Side-chain swaps in a nanobody against clostridial HPr

The target was the phosphocarrier protein HPr from Clostridia, a small protein that relays phosphoryl groups in the bacterial sugar phosphotransferase system. The binding site lay mainly on two helical stretches and the loops beside them, and the binder was a nanobody (VHH) of 123 residues.

Target sequence: MKSIIYKVTTPNGIHARPASLLVREINKFKCKSVIKKGEKTVNAKEILAIMSLGIKQGDTITITFYGEDEKEASAAVEKFLKNASASDHIN

Starting nanobody: EVKLVESGGGLVQPGGSLRLSCAASGGKFAVNAMGWYRQTPGKQRDLVADIFDDVFAFYGDSVKGRFTISRDNTKNTVYLQMNSLKPEDTAVYYCARGEFEDSEDSDNLTRYWGQGTQVTVSS

The predicted pose of the binder on its target:
């Protein structure tokens, strides 16, 4: 099991389009994945579920991976999130 | 308020096909996701497929390659084409829609559900 703890820095949070891109990245891997915000945990491979979390700027989320490719998945998703934050820092 | 109406369910033999439709009314369609979930008695609703922006379609593992989700924004309608149906696909299929609405003060996207349509695959 591998986990990423991520504090959302993008001004608009993780709404529909960013959520879709994140789900697409996670779906490249066979391992199971969940996203937790506060007391809510949802399947990270379902876009409607992630959108239901209402992830805003300043929120801390935990993304957990379970399976044989969990190390590769966590590394790729962490890099994805880091790059997304760098792009939004221009403003 | 969003209203979702499913249609197209029914009884079909293994190997057959069905096309489900879900028409949405009362909501804003510009930024939303829609999808299909299914539920058998005593179990949680499982993702079948969801779609955003006509481009981002995602499928449950057991239906990949057999089911196709699509949407027609001009009719506010989402479709599920189900091919090569198996008895394991027998369930109530629910349409779902998630909308991001600024007028509702919510930390979560509002998620709406239809009434469900029965799909039975039986020899």
């Amino acid at each position: 099991m591998k986990s990423i703890i991520y504090k959302v820095t993008t001004p608009n949070g993780i709404h529909a389009r960013p959520a879709s891109l994140l789900v697409r990245e996670i779906n490249k891997f066979k391992c199971k994945s969940v996203i937790k915000k506060g007391e809510k945990t949802v399947n990270a491979k379902e876009i409607l579920a992630i959108m239901s979390l209402g992830i805003k700027q300043g929120d801390t989320i935990t993304i957990t991976f379970y399976g044989e490719d969990e190390k590769e998945a966590s590394a790729a998703v962490e890099k994805f999130l880091k790059n997304a934050s760098a792009s939004d820092h221009i403003n | 308020e969003v209203k979702l109406v499913e249609s197209g369910g029914g009884l079909v033999q293994p190997g057959g096909s069905l096309r489900l439709s879900c028409a949405a009314s009362g909501g804003k369609f510009a930024v939303n996701a829609m999808g299909w979930y299914r539920q058998t008695p005593g179990k949680q609703r499982d993702l079948v497929a969801d779609i955003f922006d006509d481009v981002f379609a995602f499928y449950g593992d057991s239906v990949k390659g057999r089911f196709t989700i699509s949407r027609d924004n001009t009719k506010n309608t989402v479709y599920l084409q189900m091919n090569s149906l198996k008895p394991e696909d027998t369930a109530v299929y629910y349409c779902a829609r998630g909308e991001f609405e600024d007028s509702e003060d919510s930390d979560n996207l509002t998620r709406y559900w239809g009434q469900g349509t029965q799909v039975t695959v039986s020899s």

Residues are numbered sequentially along each chain, without an antibody numbering scheme. One part of the target site ran from His15 to Asn27, and the other from Lys45 to Gly54. At the start, the nanobody's second complementarity-determining region (CDR2) reached both parts, while CDR1, CDR3 and the framework met the latter.

All structures and effects on binding came from computational prediction, and none was measured. Each trial made one swap in the best design so far, called the parent, and a swap was carried forward only if it improved on that parent.

Trial 1. According to the prediction, the L109W variant bound the target less well than the parent. Leu109, in CDR3, had rested against the target's Met51, but with tryptophan there the complex could not be modelled with confidence. The large indole ring was probably hard to accommodate beside the target helix.

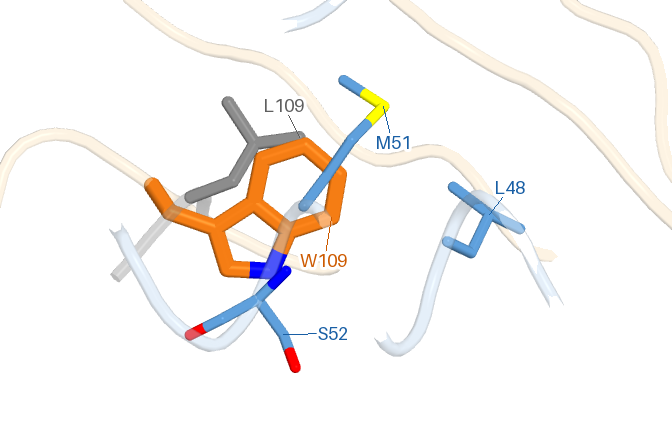
The L109W variant laid onto the parent's pose, with the old side chain in gray, the new one in orange and target residues Leu48, Met51 and Ser52 in blue. Each close-up shows one of several predicted models, with close polar atoms joined by dashes; the description keeps to bonds found in a majority of the models.

Trial 2. The A33W variant was predicted to lose a great deal of affinity. The methyl group of Ala33, in CDR1, had nestled against Leu48 and Met51 of the target, and the variant had no reliable binding geometry. Hydrophobic neighbours favor a larger hydrophobic side chain only when there is space to fill, and here there seemed to be too little.

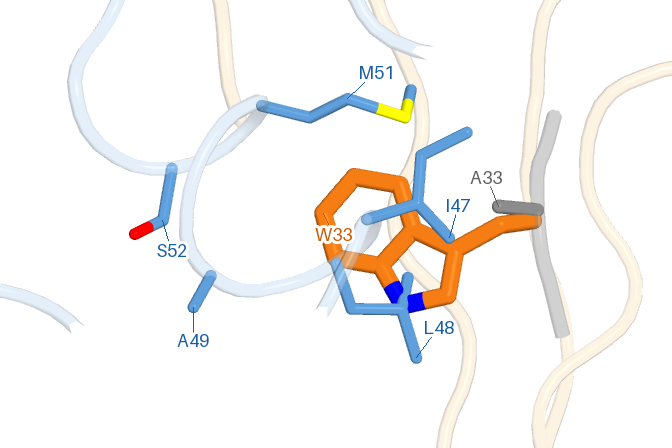
The A33W variant laid onto the parent's pose, near target residues Ile47, Leu48 and Met51.

Trial 3. The L109A variant showed essentially unchanged binding in the model, so leucine stayed. Alanine still touched the target's Met51, which suggested that the rest of the leucine side chain added little. This position tolerated trimming better than enlargement.

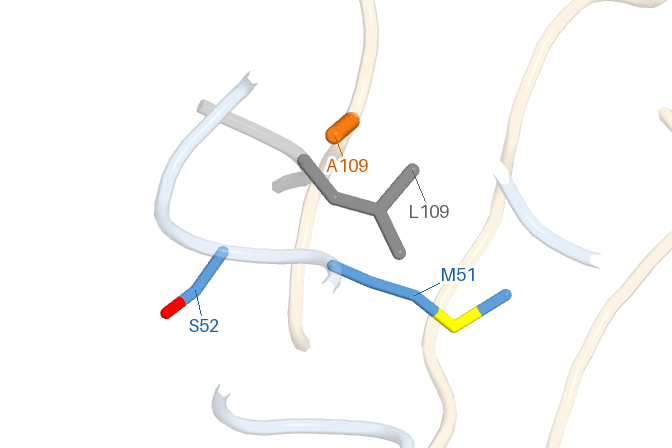
L109A beside target residues Met51 and Ser52.

Trial 4. With A57I in the binder, predicted affinity rose, and this variant became the parent. Neither alanine nor isoleucine at this CDR2 position made a lasting contact with the target, so the contacts did not explain the gain. A β-branched residue favors an extended backbone and might have steadied the binder's neighbouring Phe56 and Phe58, but this remained conjecture.

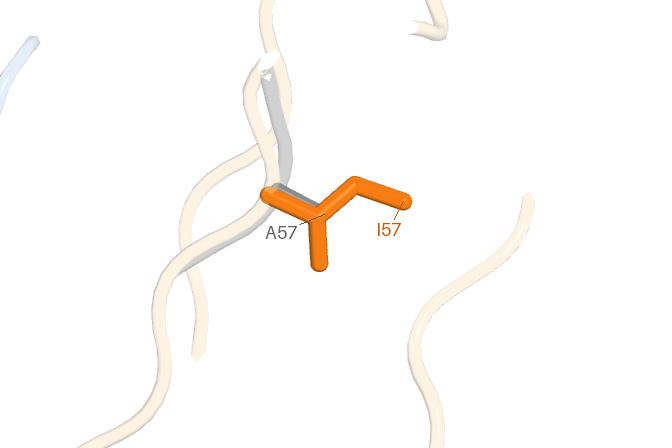
A57I, with no target residue near enough to be drawn.

Trial 5. The F56H variant was computed to bind far more weakly than its new parent. Phe56, in CDR2, had lain across Ser20, Leu21 and Arg24 of the target, whereas the histidine variant could not be placed with any certainty. Histidine keeps a flat ring but is smaller and more polar, and presumably made a poor partner for leucine and the hydrocarbon stem of arginine.

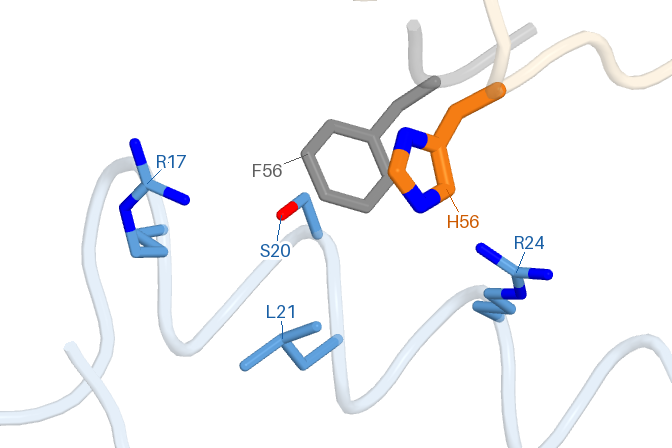
F56H with target residues Arg17, Ser20, Leu21 and Arg24.

Trial 6. The F56Y variant lost predicted affinity. Tyrosine met the same target residues as phenylalanine, namely Ser20, Leu21 and Arg24, so no missing contact accounted for the loss. Its added hydroxyl may have been partly shielded from water without gaining a hydrogen bond in return.

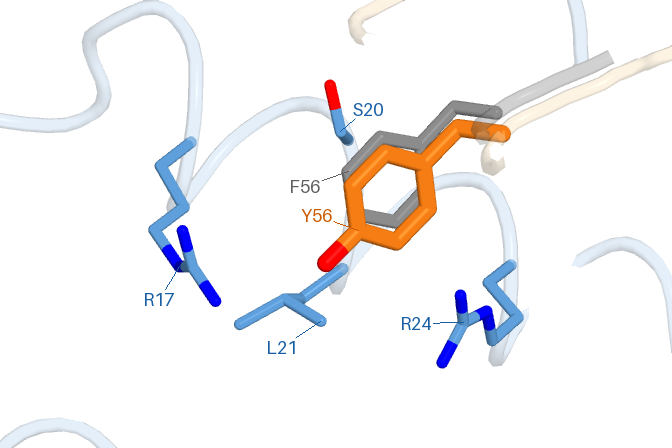
F56Y beside Arg17, Ser20, Leu21 and Arg24 of the target.

Trial 7. The D50R variant showed much poorer modelled binding. Asp50, in CDR2, had sat against the target's Ile47 and formed hydrogen bonds to the backbone of Ile47 and Leu48. With arginine, no convincing complex emerged. A short carboxylate is well suited to accepting hydrogen bonds from backbone amides, a role that a long, positively charged donor was unlikely to fill.

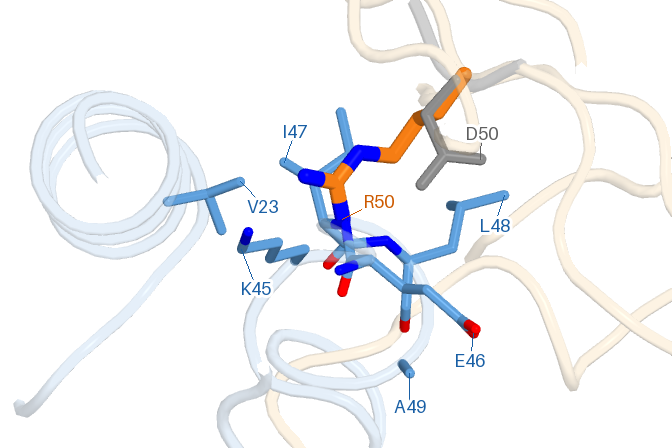
The D50R variant laid onto the parent's pose, with target residues including Glu46, Ile47 and Leu48.

Trial 8. When the binder carried G98A, its computed affinity fell steeply. Gly98, in CDR3, had only grazed the target's Leu48, yet adding a methyl group left the binding mode uncertain. Glycine may have been needed to leave room or to allow a backbone shape unfavorable for alanine. Its faint contact did not distinguish these possibilities.

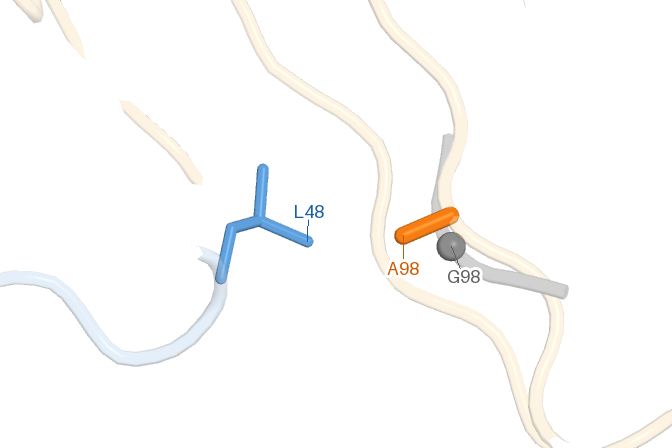
G98A near the target's Leu48.

Trial 9. By prediction, the R111S variant bound about as well as the parent, and it was not adopted. Arg111, in CDR3, had leaned on Leu48 and Ala49 of the target, while serine made no persistent contact. The arginine's contacts therefore seemed to bring little net benefit, perhaps because holding a long, flexible side chain still has a cost of its own.

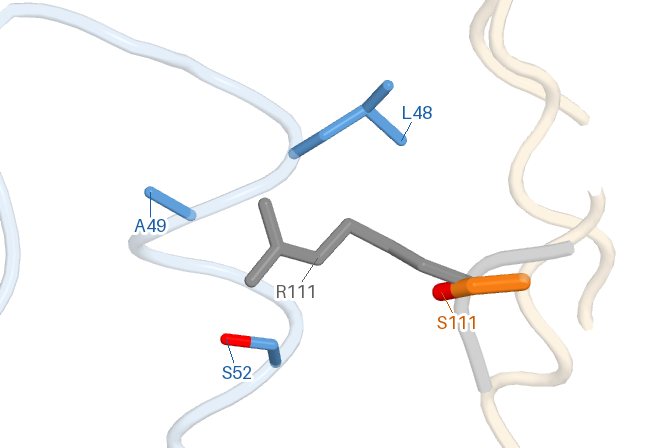
R111S with target residues Leu48, Ala49 and Ser52.

Trial 10. The F58S variant lost affinity in the prediction. Phe58, in CDR2, had spanned both parts of the site, touching the target's Val23, Arg24, Asn27 and Ile47. Serine offered only a hydrogen bond to Asn27, while elsewhere the binder's Asp53 gained a salt bridge to the target's Arg17. These polar interactions apparently did not repay the loss of the ring's broad packing.

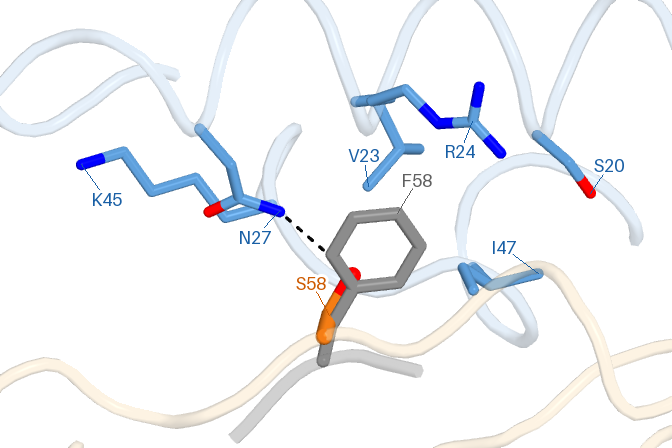
F58S among target residues including Val23, Arg24, Asn27 and Ile47.

Trial 11. The L109P variant showed better predicted binding and became the parent, now carrying A57I+L109P. Leucine had touched the target's Met51 and Ser52, whereas proline lay against Gly54 in the adjoining loop. Elsewhere, the binder's Phe52 exchanged contact with the target's Met51 for contact with Arg17, and the binder's Asp53 formed a salt bridge to that arginine. Since alanine had been neutral here, smaller size alone was an unlikely cause. Proline may have stiffened CDR3 in a shape that seated the binder better.

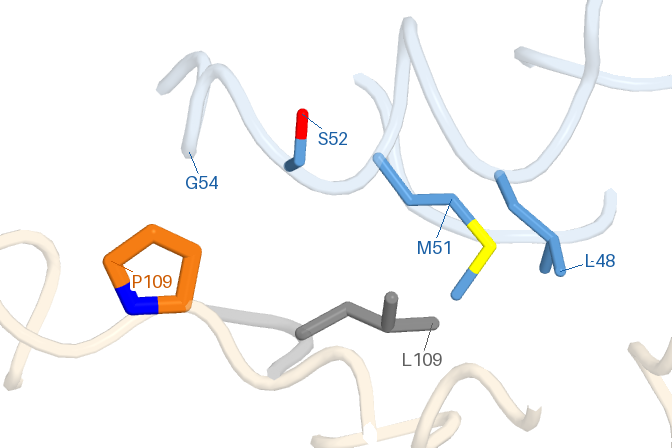
L109P with target residues Leu48, Met51, Ser52 and Gly54.

Trial 12. With F58M in the binder, expected affinity dropped sharply. Of the phenylalanine's target partners, methionine kept Asn27 and gave up Val23, Arg24 and Ile47. The binder's Phe56 also lost touch with the target's Leu21, although its Phe52 picked up Ile47. Together with the serine result, this suggested that position 58 needed the breadth and rigidity of a ring as well as hydrophobicity.

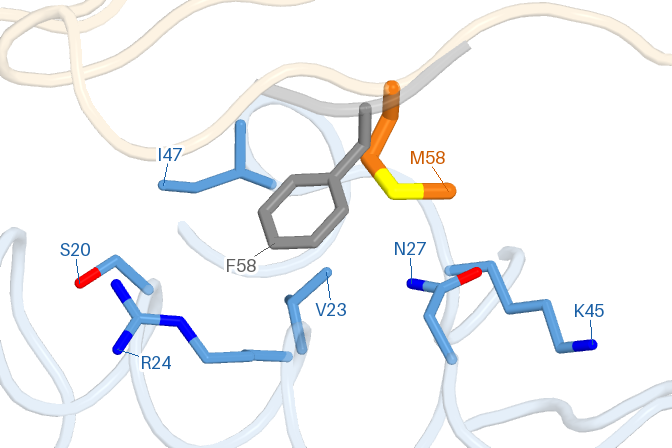
F58M beside target residues including Val23, Arg24, Asn27 and Ile47.

Trial 13. According to the model, the F52R variant bound far worse than the parent. Phe52, in CDR2, had covered the target's Ala16, Arg17 and Ser20. Arginine still reached Ala16 and Arg17, but brought its positive charge close to that of Arg17, and the salt bridge from the binder's Asp53 disappeared. Repulsion and the loss of that ion pair were the likely causes.

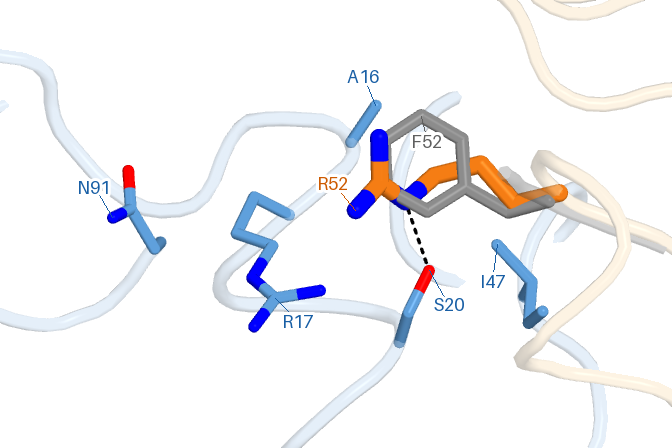
F52R with target residues including Ala16, Arg17 and Ser20.

Trial 14. The D50I variant suffered a large loss of predicted affinity. In this parent, Asp50 had touched the target's Ile47 and hydrogen-bonded to its backbone, and the swap left no dependable arrangement of the two proteins. One isoleucine might seem a natural partner for another, but a hydrocarbon side chain cannot accept a hydrogen bond, which probably mattered more.

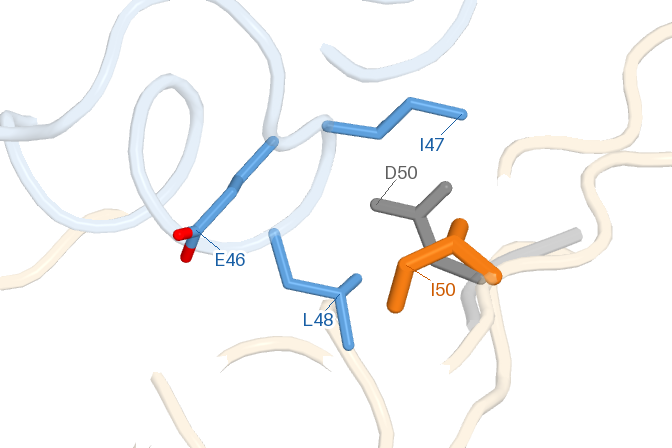
The D50I variant laid onto the parent's pose, beside target residues Glu46, Ile47 and Leu48.

Trial 15. The E99F variant showed much the same computed binding, and glutamate was retained. Both side chains at this CDR3 position merely brushed the target's Met51. Replacing a charge with an aromatic ring thus added no real packing, presumably because the position lay at the margin of the interface.

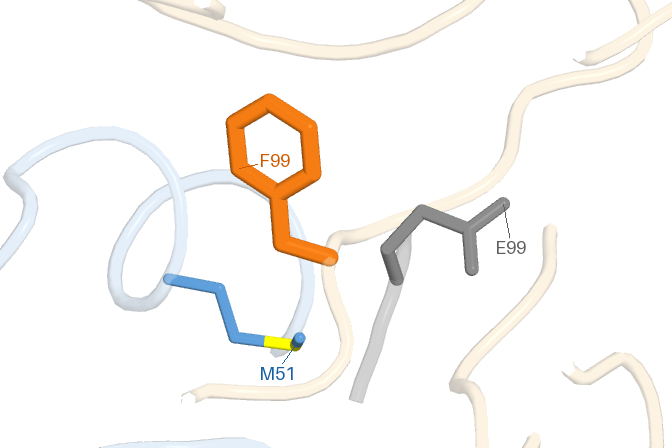
E99F near the target's Met51.

Trial 16. When the binder carried D50M, its modelled affinity fell a long way. The swap removed the carboxylate that had bonded to the backbone of the target's Ile47, and the variant's placement was uncertain. Flexible methionine had now failed alongside branched isoleucine and charged arginine, which pointed to the loss of aspartate's hydrogen bonding as the shared cause.

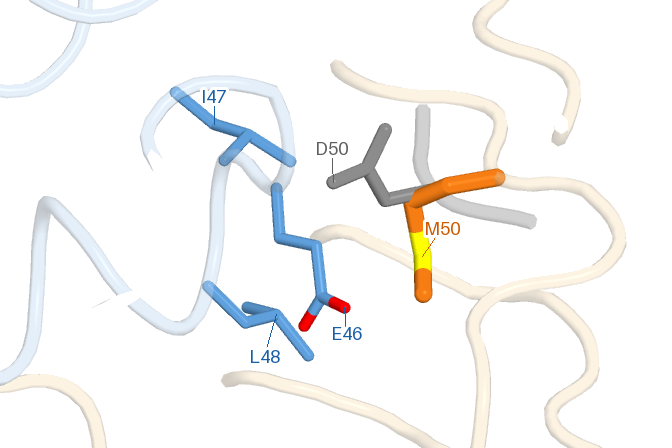
D50M with target residues Glu46, Ile47 and Leu48.

Trial 17. The F56Q variant was predicted to bind much more weakly than the parent. Glutamine stayed against the target's Ser20 and added a hydrogen bond to its backbone, but lost the ring's contacts with Leu21 and Arg24. As at position 58, a new hydrogen bond seemed a poor exchange for nonpolar packing.

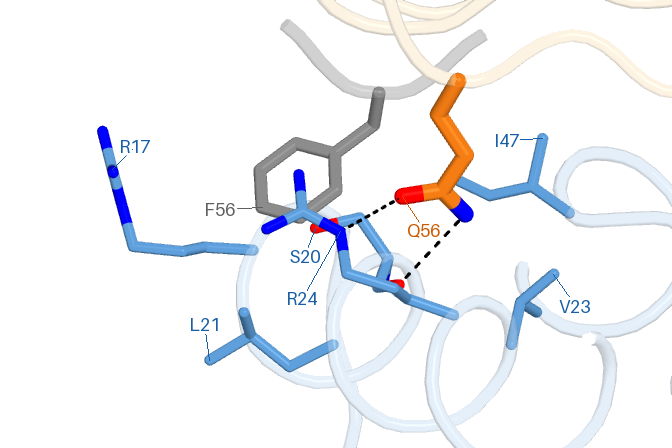
F56Q among target residues including Ser20, Leu21 and Arg24.

Trial 18. The A96F variant lost much of its computed affinity. Ala96, at the base of CDR3, had made only glancing contact with the target's Leu48, and phenylalanine gave no trustworthy model of the complex. The light contact may have concealed a tight space, in which a ring crowded either the target or the nanobody itself.

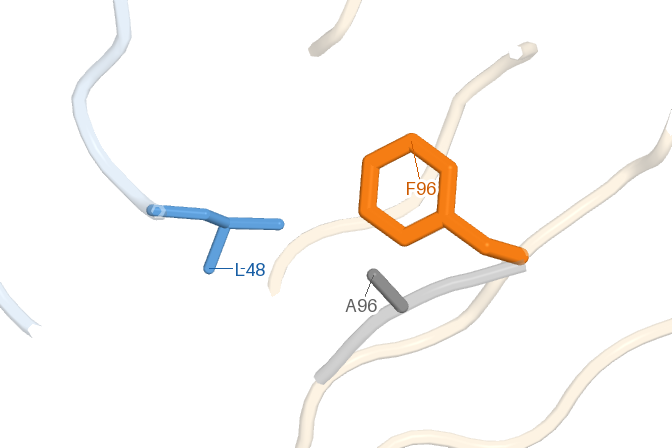
A96F near the target's Leu48.

Trial 19. The F56Y variant, this time made in the parent carrying Pro109, showed far poorer predicted binding. Phe56 had still rested on the target's Ser20, Leu21 and Arg24, but tyrosine, which preserved those contacts in trial 6, now yielded no well-defined complex. The hydroxyl was unfavorable in both parents, and the size of its penalty appeared to depend on the rest of the binder.

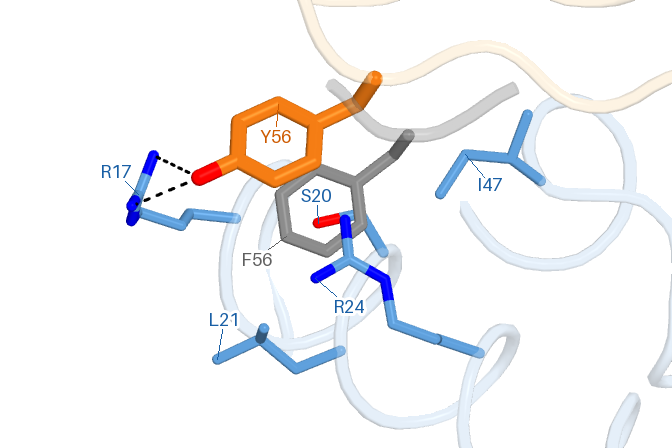
F56Y with target residues including Ser20, Leu21, Arg24 and Ile47.

The best design overall was A57I+L109P, from trial 11. It was predicted to bind far better than the starting nanobody, although its interface was modelled with only moderate confidence.

Final nanobody: EVKLVESGGGLVQPGGSLRLSCAASGGKFAVNAMGWYRQTPGKQRDLVADIFDDVFIFYGDSVKGRFTISRDNTKNTVYLQMNSLKPEDTAVYYCARGEFEDSEDSDNPTRYWGQGTQVTVSS

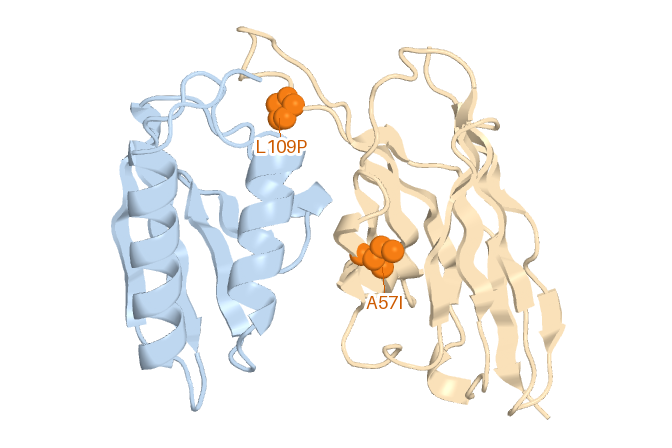
The whole final complex, with the target in pale blue, the binder in pale orange and the side chains changed by A57I+L109P as orange spheres.

Taken together, the predictions favored an interface carried by CDR2. They preferred aspartate at binder position 50, hydrogen-bonded to the backbone of the target's Ile47, and phenylalanines at 52, 56 and 58, laid along the target helix from Ala16 to Asn27. In the final model, the binder's Asp53 also paired with the target's Arg17, its Tyr37 and Leu47 met the target's Glu46, and its Phe100 touched the target's His15, but these positions were never varied.

Around that core, the predictions favored isoleucine at binder position 57 and proline at 109, possibly for their effects on backbone shape, and the small residues Ala33, Ala96 and Gly98 near the target's Leu48. Binder positions 99 and 111 each tolerated the one swap tried. The changes to avoid were added bulk at 33, 96, 98 or 109, a positive charge beside the target's Arg17, removal of the carboxylate at 50, and polar or flexible replacements for the phenylalanines, even one as conservative as tyrosine at 56.